# A minibinder interface on a gammaproteobacterial DUF4265 domain-containing protein

The surface that the binder covered on this DUF4265 domain-containing protein comprised an exposed strand edge, an adjoining helix, and loops mixing hydrophobic and acidic side chains. The 69-residue minibinder met it with a short strand, flanking loops and two helices.

Target sequence: MIKDVSIVFPGEGLTTGCEVEEIGKDLYILREHPLMSDSAMYGDTIEAVEDSPGQIRFVKVVQESDSQMYDFILTKEIVESEQFKKLKVRLSDNNIFWQNDFGGCFTCFVPQGCSIDIEHEIKQIIT

Starting binder: NRIRKFRVLDYDLNEEQKKEFQKYMQEAREEMKELFKENVGKMSKEELHKLMTEAFKKAVDDILKKVKQ

All structures and substitution effects were predicted computationally, not measured. Each binder mutant was made from, and compared with, the best design so far, termed the reference.

## The strand edge and adjacent hydrophobic patch

The L9N/T53I mutant ranked worse than the starting design. Binder Leu9 had rested against target Phe72, Glu119, Ile122 and Lys123, whereas the polar Asn9 only grazed target Ile126. Position 53 still met target Phe102, so lost packing at position 9 seemed the likelier cause.

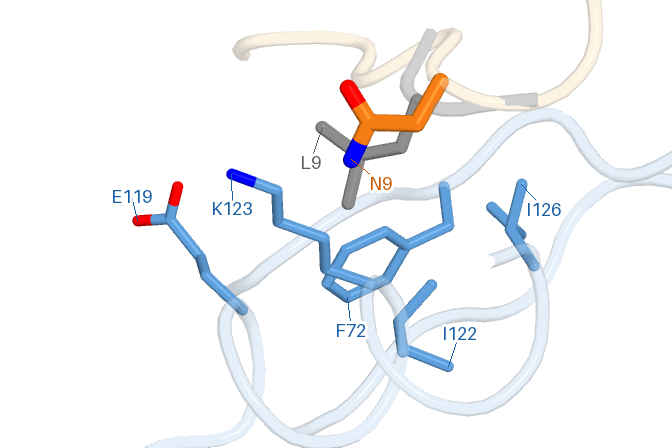
L9N, with the old side chain gray, the new one orange, and target Phe72, Glu119, Ile122, Lys123 and Ile126 blue. In every panel, a dashed line is a polar contact in that particular model; the description keeps to bonds found in a majority of the models.

With R7E/F56H, predicted binding was reduced. Binder position 7 kept its backbone hydrogen bonds to target Asp71 and Ile73, but its salt bridge with target Glu119 gave way to a probably repulsive pair of acids. Binder His56 retained the phenylalanine's contacts with a more polar ring.

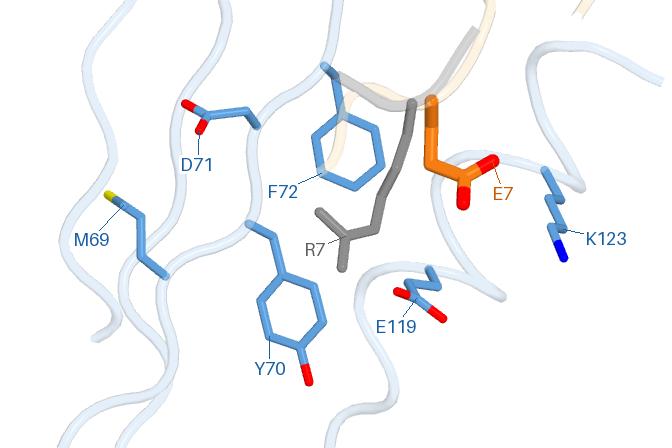
R7E beside target Tyr70, Asp71, Phe72 and Glu119.

R7K/F56K ranked far worse and could not be placed reliably on the target. Binder Phe56 had occupied a patch formed by target Ile73, Phe102, Gly104 and Cys105, where burying a charge would plausibly be costly, although the change at position 7 may also have contributed.

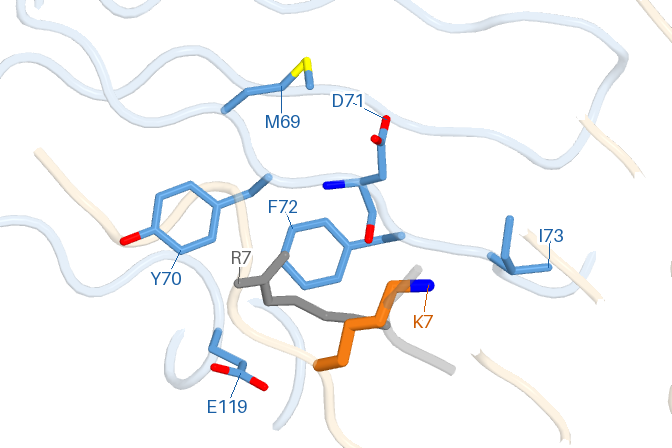
R7K superimposed on the reference pose, near target Tyr70, Phe72 and Glu119.

L9Y/D10G was expected to be a much stronger binder and became the reference. Binder Tyr9 preserved the leucine's contacts, reached target Ile126, and hydrogen-bonded to target Glu119 and, backbone to backbone, Ile73. Binder Gly10 gave up the aspartate's hydrogen bonds to target Thr75. A ring with a polar tip appeared to suit this partly charged site, though glycine's flexibility may also have helped.

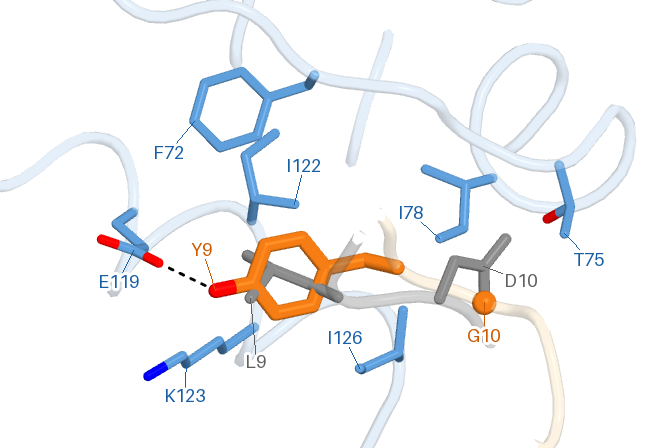
L9Y and D10G among target Phe72, Thr75, Glu119, Ile122 and Ile126.

## The helical face and the loops flanking the strand

The predicted effect of K37L/F56G on this new reference was strongly negative. Binder Leu37 lost the lysine's hydrogen bond to the backbone of target Glu12. Glycine at binder position 56 left no side chain to meet target Ile73, Phe102 and Cys105, probably opening a cavity.

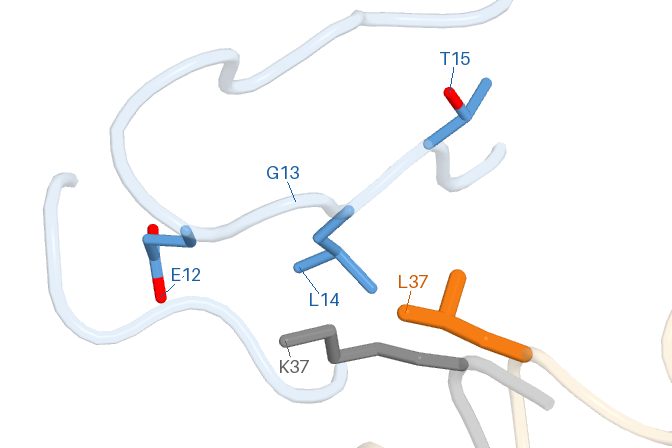
K37L next to target Glu12, Gly13, Leu14 and Thr15.

F6V/K33D/M52V/T53M was computed to be highly unfavorable, and its binding mode was uncertain. In the reference, binder Phe6 lay against target Asp71 and Ile73, binder Lys33 paired with target Glu12 and Asp38, and the other two positions met target Phe102. Disturbed packing and charge repulsion were both possible causes.

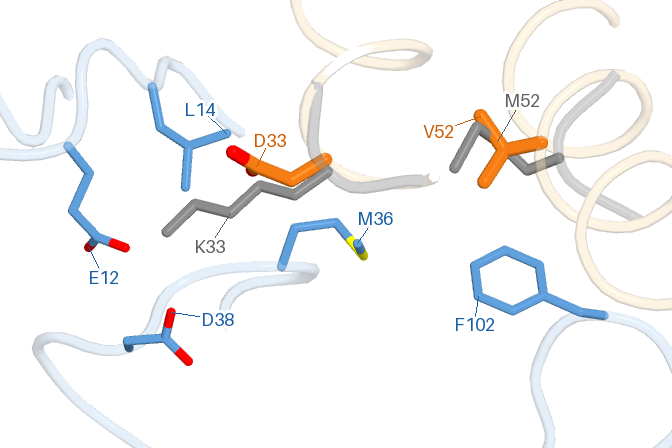
K33D and M52V overlaid on the reference pose, with target Glu12, Met36, Asp38 and Phe102.

Predicted binding fell sharply with R7K/Y11H. Binder Lys7 maintained the backbone pairing and the salt bridge to target Glu119, but lost arginine's packing against that residue and target Tyr70. Binder His11 kept contact with target Thr75 but not Leu74. Conserving charge thus seemed insufficient when packing was lost at both positions.

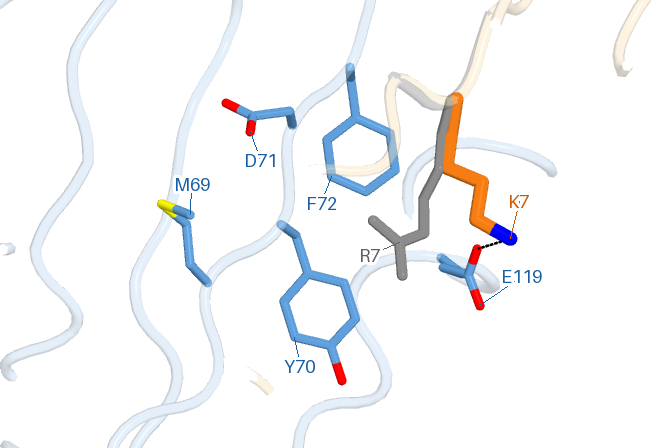
R7K alongside target Tyr70, Asp71, Phe72 and Glu119.

F36L/V60A ranked far below the reference. Binder Phe36 had spanned target Leu14, Thr16, Leu35 and Met36, of which leucine reached only Leu14 and Met36; nearby binder Lys33 and Lys37 also lost contacts. Binder Ala60 dropped a marginal contact with target Ile73. The larger ring may have kept the first helix seated.

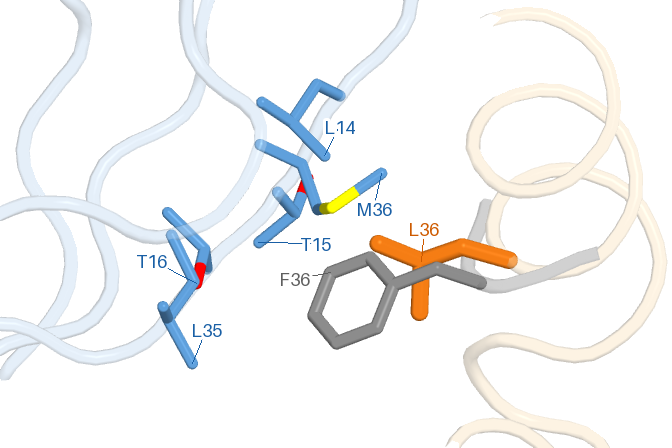
F36L facing target Leu14, Thr16, Leu35 and Met36.

## Contacts around target Phe72, Ile73 and Phe102

R2Y/Y9Q/V40H/M52E was expected to be a much weaker binder, and no dependable complex emerged. The substitutions removed the Tyr9 ring and Arg2 from the binder, the latter a salt-bridge partner of target Asp44 and Glu64. They also put an acid where methionine had met target Phe102. Binder Val40 had been peripheral.

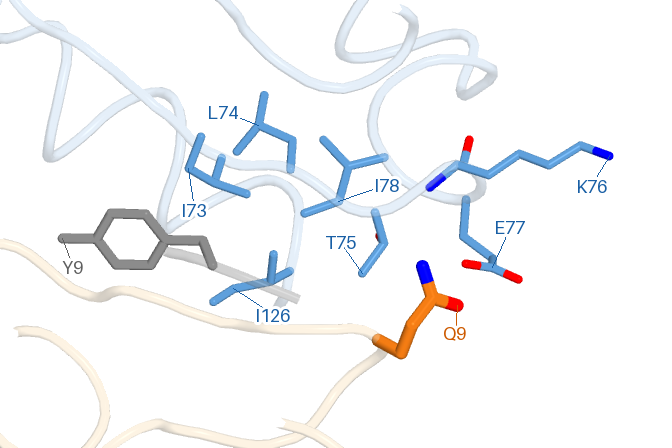
Y9Q mapped onto the reference pose, near target Ile73, Leu74, Thr75 and Ile126.

Y9H/F21R/F36H/M52I ranked far worse, again without a trustworthy placement. Three large binder aromatics became smaller or charged, including Phe21 beside target Ile73. Lost hydrophobic packing was a reasonable explanation, but could not be assigned to one site.

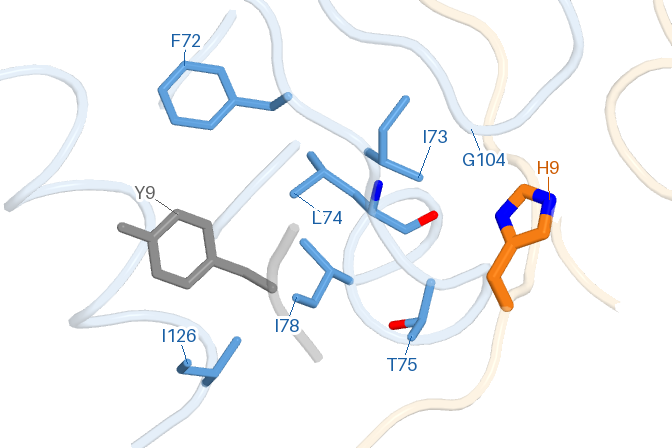
Y9H superimposed on the reference pose, with target Phe72, Ile73, Leu74 and Ile126.

For F6L/R7M/Y9R/G10D, predicted binding was greatly reduced. Binder Leu6 lost contact with target Asp71, and binder Met7 could not form the salt bridge to target Glu119. Of the tyrosine's target partners, binder Arg9 retained only Ile126, while the restored Asp10 made no lasting contact. Backbone pairing at position 7 survived but apparently could not compensate.

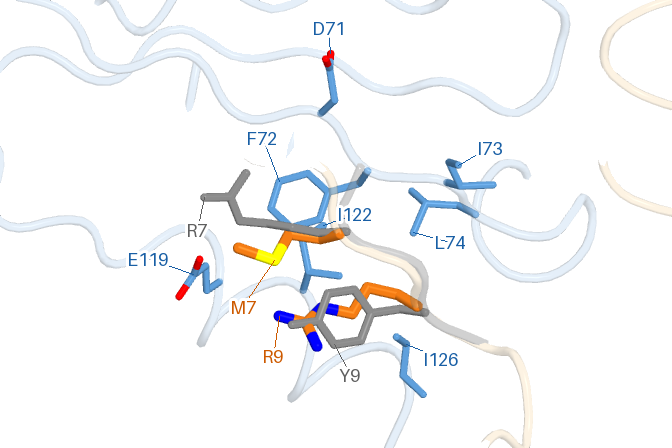
Y9R and R7M beside target Asp71, Phe72, Glu119 and Ile126.

F21N/M52I had a large negative predicted effect and left the binder's position unresolved. Binder Phe21 and Met52 had covered target Ile73 and Phe102, respectively. A small amide would replace the ring poorly, and branched isoleucine might fit less well than flexible methionine; neither was tested alone.

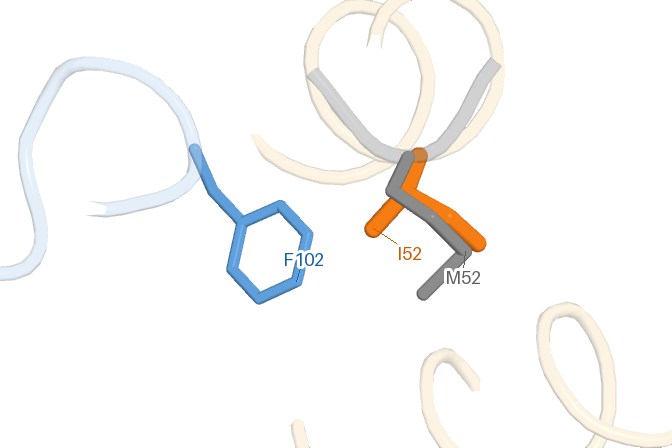
M52I overlaid on the reference pose beside target Phe102.

## The acidic rim and the hydrophobic centre

K33W/F56M was computed to be strongly unfavorable. Binder Trp33 exchanged salt bridges with target Glu12 and Asp38 for hydrogen bonds to target Glu12 and the Met36 backbone. Binder Met56 no longer reached target Ile73 or Gly104, and binder Met32 lost target Phe102. The bulky indole may have shifted the helical face.

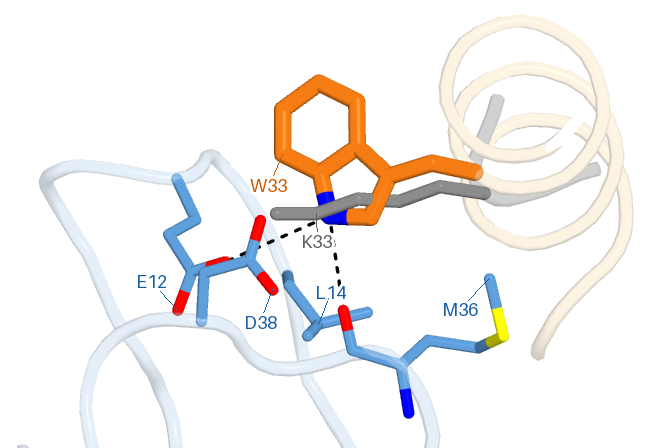
K33W among target Glu12, Leu14, Met36 and Asp38.

K5T/R29H/K33E/F56L left predicted binding essentially unchanged, and the reference was retained. Binder position 5 remained peripheral, positions 29 and 33 lost their salt bridges, and Leu56 kept only target Phe102 and Gly104. New interactions may have compensated: binder Lys37 formed a salt bridge with target Glu12, and binder His49 met target Phe102. The contacts did not fully explain this tolerance.

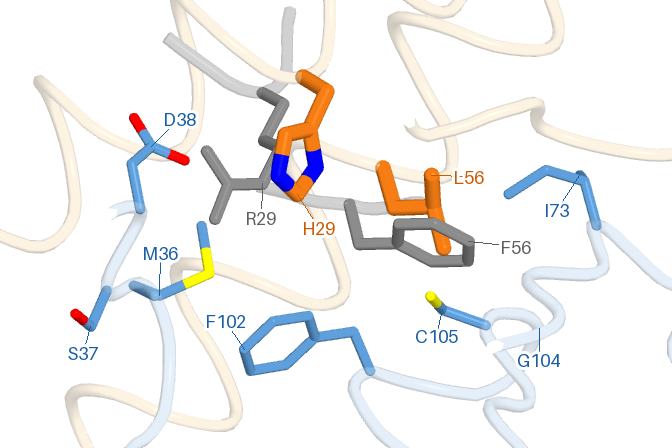
F56L and R29H with target Met36, Asp38, Ile73, Phe102 and Gly104.

R29N/K33W/F36Y/T53L ranked much worse. Binder Asn29 disengaged, Trp33 touched only target Met36, and binder Leu53 stayed against target Phe102. Binder Tyr36 lost target Leu14 and Thr16, suggesting that its hydroxyl fitted poorly or that the neighbouring tryptophan displaced it.

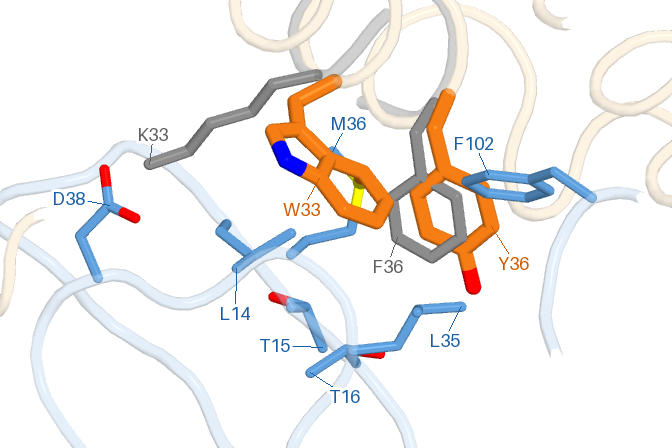
F36Y and K33W near target Leu14, Thr16, Leu35, Met36 and Asp38.

I3A/F6W/M25F/K57Y improved predicted binding and became the reference. Binder Lys57 had made no persistent contact, whereas Tyr57 lay against target Lys76 and Gly103 and hydrogen-bonded to the backbone of target Gly104. Binder Trp6 and Phe25 presented larger side chains to target Ile73, while position 3 remained outside the interface. Broader aromatic coverage probably helped, although no substitution was isolated.

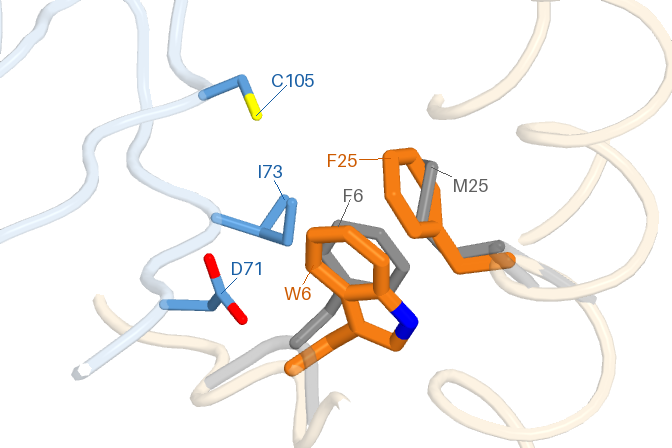
F6W and M25F around target Asp71, Ile73 and Cys105.

## The interface as a whole

The best design carried I3A, F6W, L9Y, D10G, M25F and K57Y. It ranked far better than the starting binder, and its interface was predicted with confidence.

Final binder: NRARKWRVYGYDLNEEQKKEFQKYFQEAREEMKELFKENVGKMSKEELHKLMTEAFYKAVDDILKKVKQ

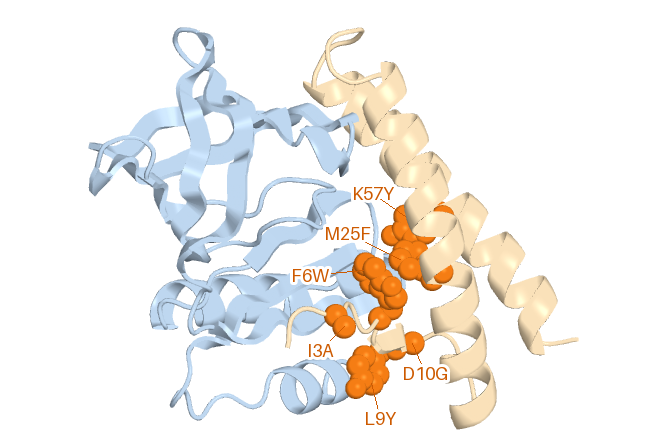
The final complex, with the target pale blue, the binder pale orange, and side chains differing from the start as orange spheres.

Along the strand edge, the predictions favored backbone pairing with target Asp71 and Ile73, with binder Arg7 and Tyr9 each engaging target Phe72 and Glu119, followed by binder Gly10 and Tyr11. At the centre, they favored binder aromatics at positions 6, 21, 25 and 56 around target Ile73, together with binder Met52 and Tyr57 on target residues 102–104. Binder Phe36 suited the patch at target Leu14, Leu35 and Met36. The salt bridges from binder positions 29 and 33 appeared dispensable in one combination, which also tolerated leucine at 56.

Because substitutions always came in groups, these individual preferences remain inferences. With that limit, the predictions argued against replacing binder Arg7, Tyr9, Phe21, Phe36 or Met52, against tryptophan at position 33, and against glycine or a charged side chain at position 56.